Client: Which surface of the target does this antibody Fv cover? The target is phosphoglucosamine mutase from Actinomycetes, possibly just one domain.

Target: MTVLPQELINVSVADKHAVAQAVSVKQAVADAEAELGERGRVLLRPSGTEQLVRVMVEATTLEAARGTAQRIADIVAKPLS

Starting antibody: VH: QVQLQQSGPRLVRPSQTLSLTCAISGDSVSNSRVAWSWIRQSPSRGLEWLGRTLYFGQWDNDYAVSVKSRITVNPDTSRNQFTLQLNSVTPEDTALYYCARASTKNFILYGLPFDYWGQGTLVTVSS VL: QSALTQPASVSGSPGQSITISCTGTSSDIGGINLVNWYQQHPDKAPKVLLYEVSKRPSGVSSRFSGSKSGNTASLTISGLQAEDQADYHCSSDFEKDEVVFGGGTKLTVL

In silico complex, binder last:
């Protein structure tokens, strides 16, 4: 099994449940997966114990994984209402 | 078509380790868009989720608080399967055990429906 | 593990509509639209009926519908048929990284 480059960023948020439903976050993920192609993967995991969301990105290059993870993390940190 | 085939002993003595295997066909245990879970069912407690494993660049496991000190879920990529180990069992662990796949139909890793289930293994813990 | 509360049993006659409730808290059902429903016939594994409160997988009859209000999710079965006699389970898990199931509801078709 080939391990693709990945990046994980923990993002503190005011309301992890609002992030899970935010239209801006859903759109950012959709755009990112379209850019990354078949081998790219974006996954968000709200923490069970803290107000934070883990942004996880897998891509064919580490540069793509890092760039995408940071872009989504920025949006997760400031979701639109 | 995804199929989950369970195997393992049906009788386990108290204080021993319960071990069950779930063999996967039609999907990969390392599919990063799904998670693989163990769930048990008893008349007194209904359905109980026990834990899961999933692969995203590395293996990640989550366990129910009630069994966290005793449970391990192990993926096996070479055999395309995953196992349950539950240590120090008591008669209260007697249940019908299922393996199940949870699909990440979107990008969020929670609230996922269990779309494929194994056939179930009734495990009795008794001396 | 927090339990979601379901009635132990519900009954109805063929052709009627029945509703099964699943009540939790603001930490699970009340917080987000991620409630799943499963049908389980005797001696069989559960089968997904609904996900994300009201979405039906391919192959599930439109007689099954779902809704949520506050901390209570509801499964409604319209045009009740004999084969609907089964156990029904709800689940949610958004708050604790754990999946939580309701206690289950036995539906009897009279």
């Amino acid at each position: 099994m080939t391990v693709l480059p990945q990046e994980l960023i923990n993002v503190s948020v005011a309301d992890k449940h609002a992030v899970a439903q935010a239209v801006s976050v859903k759109q950012a993920v959709a755009d990112a997966e379209a850019e990354l192609g078949e081998r790219g993967r974006v996954l968000l995991r709200p923490s069970g114990t803290e107000q934070l969301v883990r942004v996880m990105v897998e891509a064919t290059t580490l540069e793509a994984a890092r760039g995408t993870a940071q872009r989504i993390a920025d949006i997760v940190a400031k979701p639109l209402s | 078509q995804v199929q989950l085939q369970q195997s393992g002993p049906r009788l386990v003595r108290p204080s021993q380790t319960l071990s069950l295997t779930c063999a996967i066909s039609g999907d990969s245990v390392s599919n990063s868009r799904v998670a693989w879970s163990w769930i048990r069912q008893s008349p007194s407690r209904g359905l109980e989720w026990l834990g899961r494993t999933l692969y995203f660049g590395q293996w990640d496991n989550d366990y129910a608080v009630s069994v966290k000190s005793r449970i391990t879920v192990n993926p096996d990529t070479s055999r395309n399967q995953f196992t349950l180990q539950l240590n120090s069992v008591t008669p209260e662990d007697t249940a019908l055990y299922y393996c199940a796949r949870a699909s990440t139909k979107n990008f969020i890793l929670y609230g996922l429906p269990f779309d494929y289930w194994g056939q179930g293994t009734l495990v009795t813990v008794s001396s | 593990q927090s339990a979601l509360t379901q009635p132990a049993s519900v009954s109805g006659s063929p052709g009627q509509s029945i509703t099964i409730s699943c009540t939790g808290t603001s930490s699970d059902i009340g917080g987000i639209n991620l409630v799943n429903w499963y049908q389980q016939h005797p001696d069989k594994a559960p089968k997904v009926l609904l996900y994300e409160v009201s979405k039906r997988p391919s192959g599930v009859s439109s007689r099954f519908s779902g809704s949520k209000s506050g901390n209570t999710a509801s499964l409604t079965i319209s045009g009740l048929q004999a084969e609907d006699q089964a156990d029904y389970h709800c689940s949610s898990d958004f708050e604790k990284d754990e999946v939580v199931f309701g206690g289950g509801t036995k539906l009897t078709v009279l």

Consultant: It covers several strands and the helical surface beside them. With each chain numbered sequentially, not by an antibody scheme, CDR-H3 pairs with the backbone of target L44, CDR-H2 lies against target L43 and M56, and antibody aspartates surround target R45. All structures and binding effects here are predictions, not measurements.

Client: What does heavy-chain Y55→F do in CDR-H2?

Consultant: Predicted affinity is essentially unchanged. The tyrosine only grazes target V3, and phenylalanine has no lasting contact, so the hydroxyl seems to matter little. The parent sequence, meaning the best design so far, stays as it is.

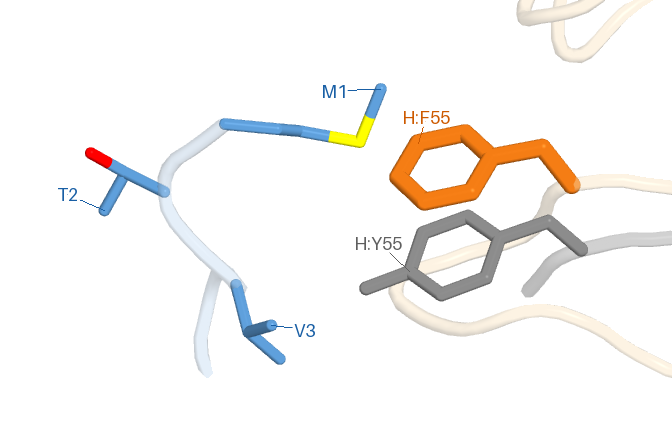
Heavy-chain Y55→F, with the old side chain gray, the new one orange, and target M1, T2 and V3 blue. Here and below, any dashes link polar atoms that lie close in one sampled model; the text goes by what most predictions agree on, which may be fewer bonds.

Client: And heavy-chain L109→H, in CDR-H3?

Consultant: Computed binding goes down. Leucine rests against target L43 and R45 while its backbone hydrogen-bonds to that of target L44. The candidate has no reliable pose, but a polar ring is plausibly a poor substitute for that aliphatic packing.

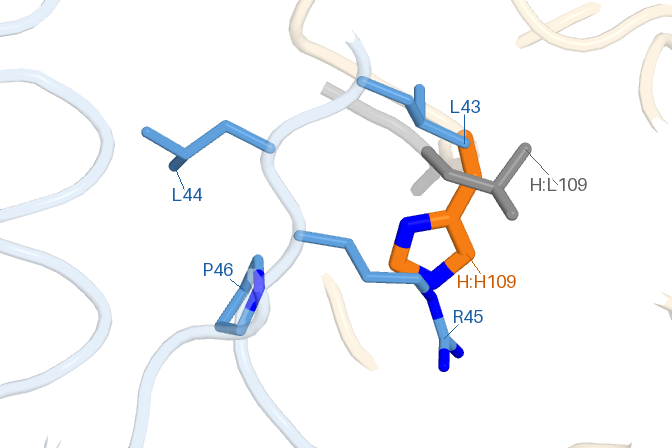
Heavy-chain L109→H beside target L43, L44, R45 and P46.

Client: How does heavy-chain F56→Y fare in CDR-H2?

Consultant: Predicted affinity decreases sharply. Phenylalanine lies across target L43, M56, V57 and E58, a largely nonpolar patch. The tyrosine cannot be placed with confidence; one possibility is that its hydroxyl would be buried without a hydrogen-bond partner.

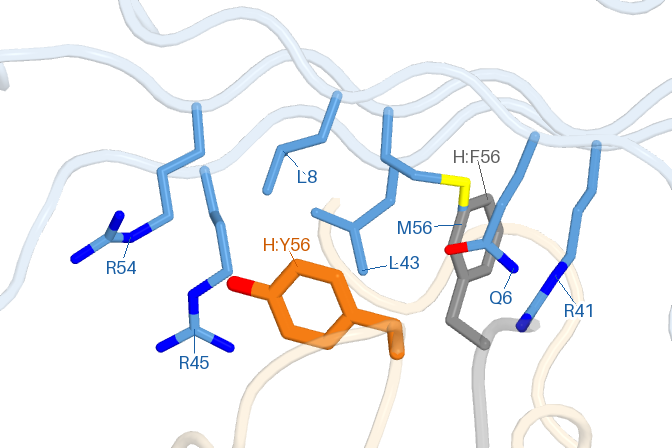
Heavy-chain F56→Y among target L8, L43, R45, R54 and M56.

Client: What about heavy-chain Y110→I, in CDR-H3?

Consultant: Computed binding goes down for this candidate. Tyrosine sits against target P46, a common pairing of aromatic ring and proline. Isoleucine's position is uncertain, though its branch close to the backbone may make that surface awkward to reach.

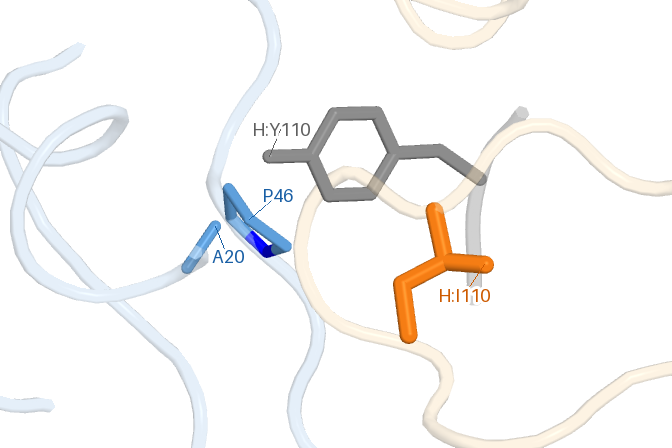
Heavy-chain Y110→I, overlaid on the parent pose, near target A20 and P46.

Client: Suppose the CDR-H2 mutation is heavy-chain F56→Q.

Consultant: There is a large decrease in predicted affinity. The ring covering target L43 and M56 gives way to a flexible amide, and no dependable pose emerges. Together with the tyrosine result, this suggests that the patch tolerates polar groups badly.

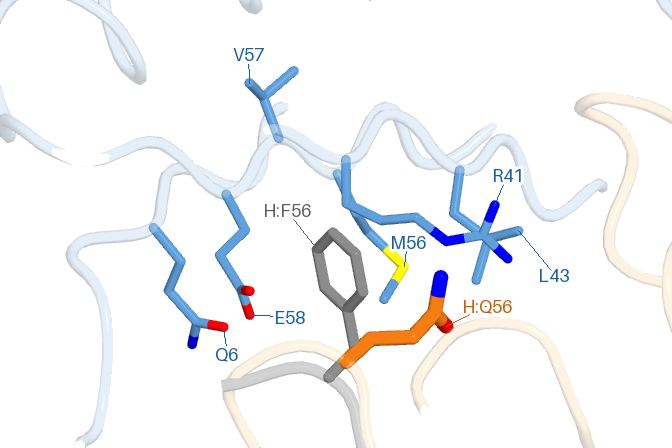
Heavy-chain F56→Q, overlaid on the parent pose, with target L43, M56, V57 and E58.

Client: What happens with heavy-chain Y110→G?

Consultant: Predicted affinity decreases. Glycine leaves no side chain to cover target P46 and makes CDR-H3 more flexible. Either could be responsible, but the modelled complex is too uncertain to say.

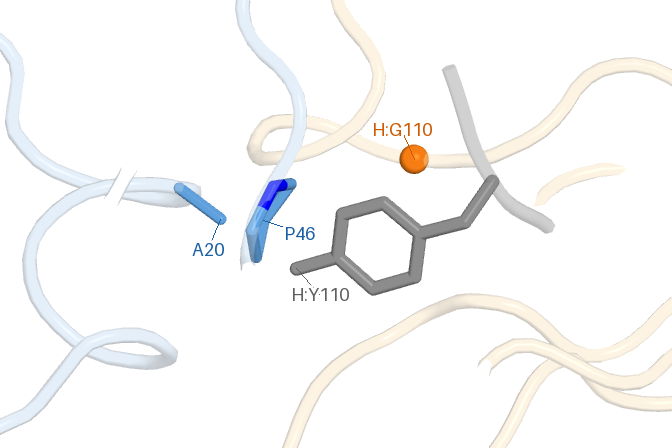
Heavy-chain Y110→G, superimposed on the parent pose, by target A20 and P46.

Client: And heavy-chain G57→S, in CDR-H2?

Consultant: Computed binding goes down, so the parent sequence is still the starting one. The glycine backbone hydrogen-bonds to target Q6. Serine's contacts cannot be established, but the loop may need a backbone shape that glycine adopts more easily.

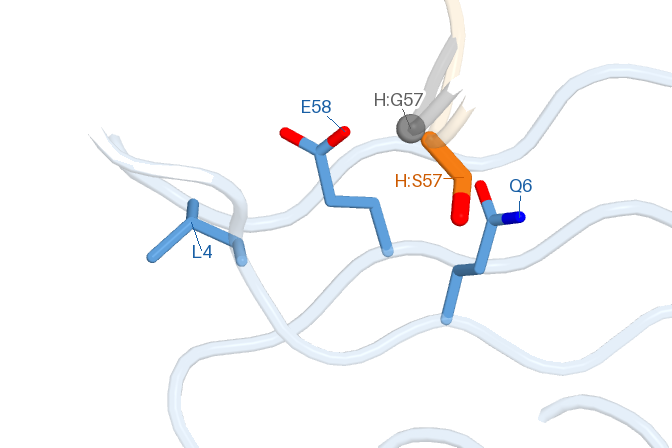
Heavy-chain G57→S, placed on the parent pose, with target L4, Q6 and E58.

Client: What does heavy-chain F107→G do in CDR-H3?

Consultant: Predicted affinity increases, and this candidate becomes the parent sequence. Phenylalanine touches target V25, K26, V29 and L44; glycine gives up that packing but keeps the backbone hydrogen bond to target L44. Next door, heavy-chain I108 trades target A20 for K26. Removing the ring may let the loop settle more comfortably along the strand.

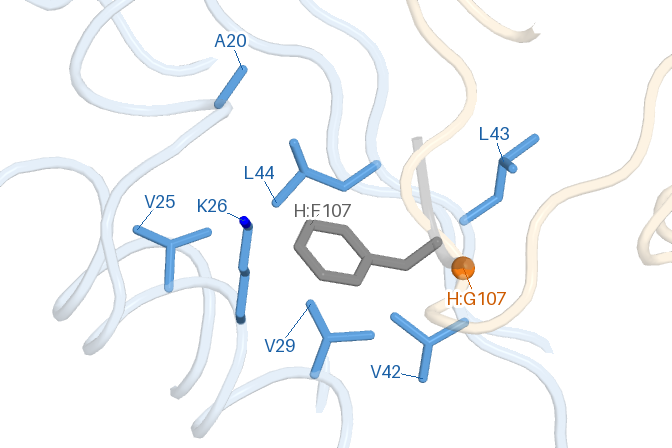
Heavy-chain F107→G facing target V25, K26, V29 and L44.

Client: How about its neighbour, with heavy-chain I108→H?

Consultant: Computed binding goes down steeply. In the new parent sequence, isoleucine nestles against target K26 and L44. Histidine yields no trustworthy pose, and its flat, polar ring probably suits the leucine and the lysine's hydrocarbon stem less well.

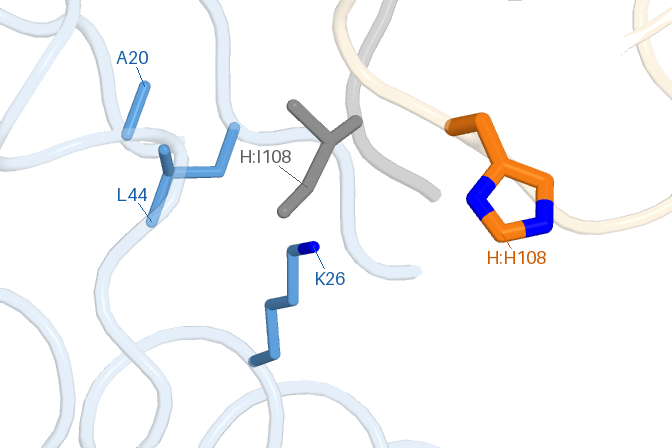
Heavy-chain I108→H near target A20, K26 and L44.

Client: What comes of heavy-chain G107→V?

Consultant: Predicted affinity decreases greatly. Valine reaches target V29, but heavy-chain positions 107 and 109 both lose their backbone hydrogen bonds to target L44. The branched side chain seems to prise the loop off the strand, a cost its new contact does not repay.

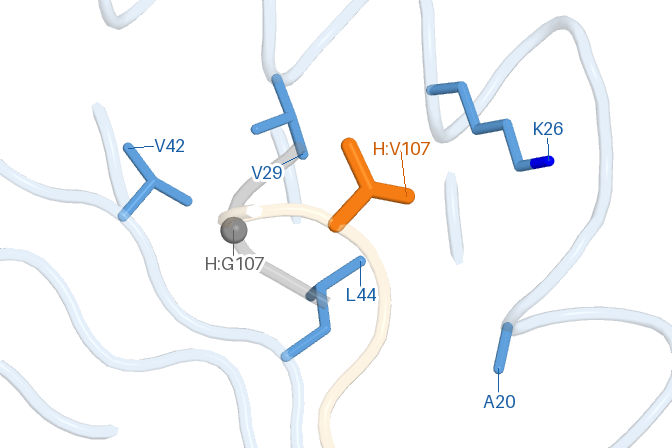
Heavy-chain G107→V with target K26, V29, V42 and L44.

Client: Back in CDR-H2, what about heavy-chain Y55→T?

Consultant: Computed binding stays about level, and the mutation is not carried forward. Tyrosine has no persistent contact in this parent sequence, and threonine merely brushes target L43. Heavy-chain F56 adds contacts with target L44 and R45, without evident benefit.

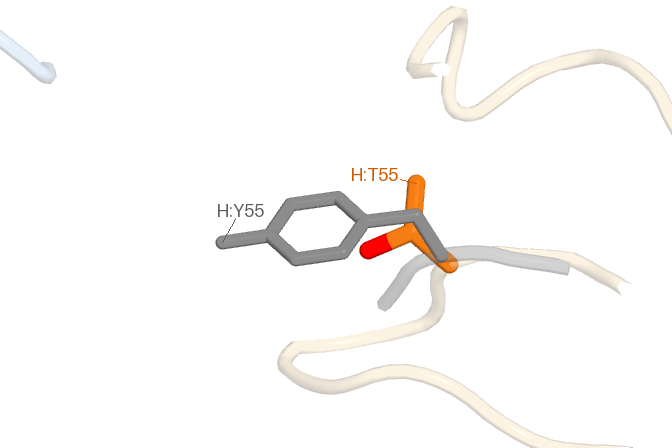
Heavy-chain Y55→T, with the parent antibody overlaid on the candidate's pose and no target residue near enough to draw.

Client: What does light-chain D97→N do in CDR-L3?

Consultant: Computed binding goes up, and the mutation joins the parent sequence. The aspartate, salt-bridged to target R45 in the starting design, by now hydrogen-bonds to the backbone of target G48 instead. Asparagine still touches G48 but bonds to the backbone of target P46, and light-chain I32 gains a backbone hydrogen bond to target Q21. An amide can donate hydrogen bonds as well as accept them, which may suit this stretch of backbone.

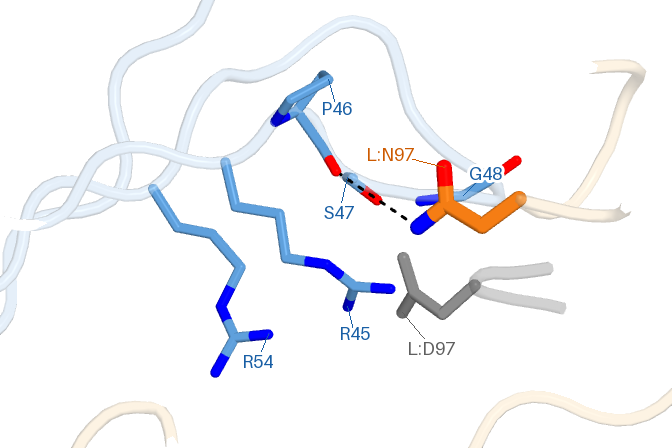
Light-chain D97→N alongside target R45, P46, S47 and G48.

Client: And heavy-chain D60→S, in CDR-H2?

Consultant: Predicted affinity decreases. Aspartate forms salt bridges with target R45 and R54, whereas serine hardly reaches R45. The bond from light-chain I32 to target Q21 also disappears. Losing a negative charge beside the arginines is the likeliest cause.

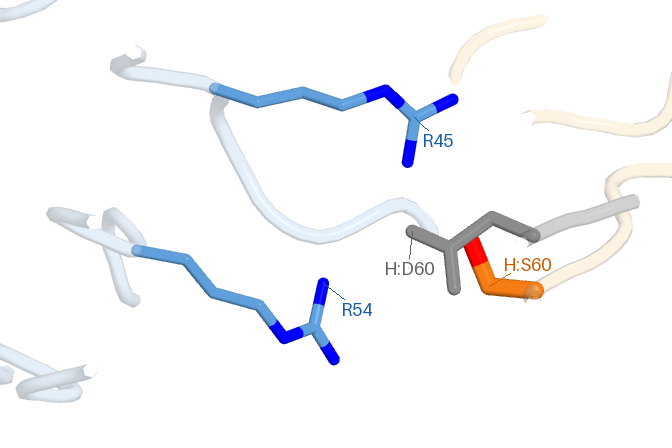
Heavy-chain D60→S opposite target R45 and R54.

Client: How does heavy-chain G107→A compare with the parent sequence?

Consultant: Computed binding goes down a long way. Alanine keeps the backbone bond to target L44, and heavy-chain R33 gains contact with target R41. However, heavy-chain I108 loses target K26 and L44, and light-chain I32 loses target H17. Perhaps any side chain here disturbs the loop, with phenylalanine partly compensating through packing that alanine and valine cannot match.

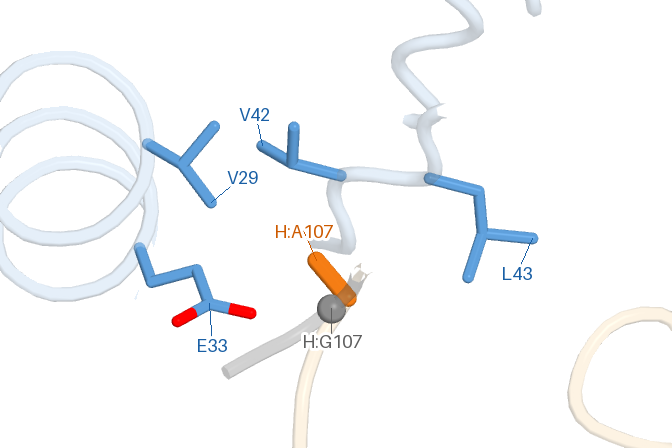
Heavy-chain G107→A near target V29, E33, V42 and L43.

Client: What about heavy-chain I108→F?

Consultant: Predicted affinity decreases substantially. Phenylalanine meets target K26 and L44 just as isoleucine does, so those contacts don't explain it. Light-chain I32 loses its hydrogen bond to target Q21, and light-chain L34 its packing there, suggesting that the bulkier ring shifts the light chain away from the helix.

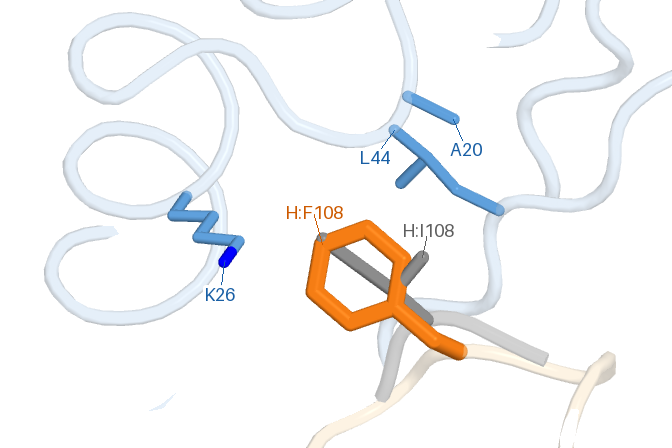
Heavy-chain I108→F beside target A20, K26 and L44.

Client: And heavy-chain Y110→L?

Consultant: Predicted affinity increases strongly, and the mutation is kept. In this parent sequence, tyrosine contacts target H17, A20, Q21 and P46 and hydrogen-bonds to H17. Leucine retains the packing with H17, Q21 and P46 without that bond, while heavy-chain I108 moves from target K26 back to A20. Leucine may fit more snugly than tyrosine, offering surface that glycine lacks and branching farther out than isoleucine. Those two candidates come from an earlier parent sequence, however, so the comparison is imperfect.

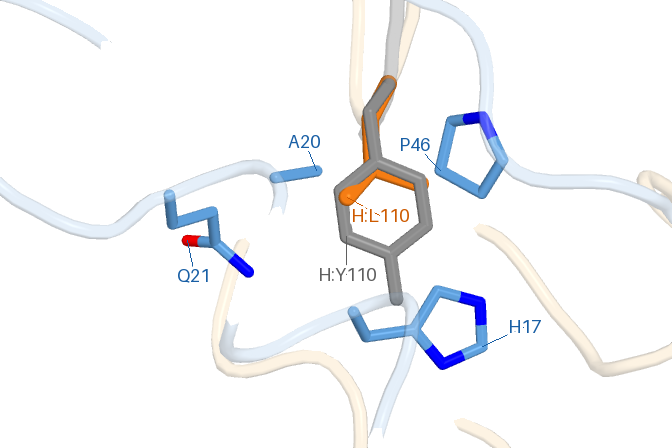
Heavy-chain Y110→L among target H17, A20, Q21 and P46.

Client: Which design comes out best overall?

Consultant: The one combining heavy-chain F107→G and Y110→L with light-chain D97→N. Its predicted affinity is far above that of the start, and its interface is modelled with confidence.

Its sequence is: VH: QVQLQQSGPRLVRPSQTLSLTCAISGDSVSNSRVAWSWIRQSPSRGLEWLGRTLYFGQWDNDYAVSVKSRITVNPDTSRNQFTLQLNSVTPEDTALYYCARASTKNGILLGLPFDYWGQGTLVTVSS VL: QSALTQPASVSGSPGQSITISCTGTSSDIGGINLVNWYQQHPDKAPKVLLYEVSKRPSGVSSRFSGSKSGNTASLTISGLQAEDQADYHCSSDFEKNEVVFGGGTKLTVL

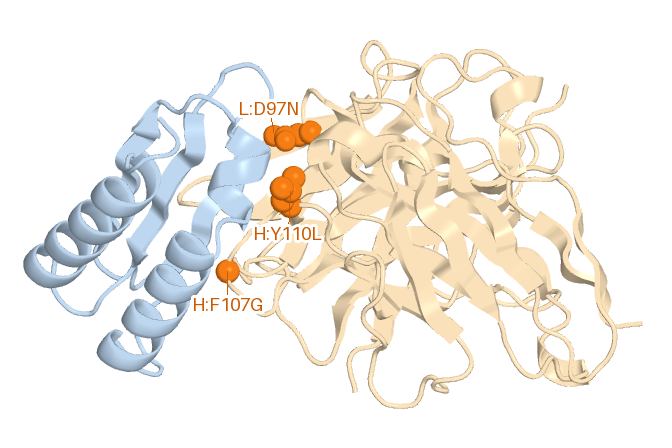
The whole final complex, with the target pale blue, the antibody pale orange and the side chains that differ from the start as orange spheres.

Client: So what does this target want from a binder?

Consultant: The predictions favor a CDR-H3 that pairs its backbone with target L44 through heavy-chain G107 and L109. Around that pairing they favor medium-sized aliphatic side chains: heavy-chain I108 against target A20 and L44, heavy-chain L109 against target R45, and heavy-chain L110 between target H17, Q21 and P46.

In CDR-H2 they favor the nonpolar ring of heavy-chain F56 over target L43 and M56, glycine at heavy-chain 57, and the negative charge of heavy-chain D60 facing target R45 and R54. Light-chain 97 does better as a neutral amide by target P46 and G48. Heavy-chain R33 and D62 form salt bridges with target E33 and R45 respectively, though no candidate tests them, and heavy-chain 55 tolerates both substitutions tried.

They argue against a side chain at heavy-chain 107, polar groups at heavy-chain 56 or 109, rings at heavy-chain 108, and removing the charge at heavy-chain 60. An added contact appears to be worth little if it disrupts the backbone pairing.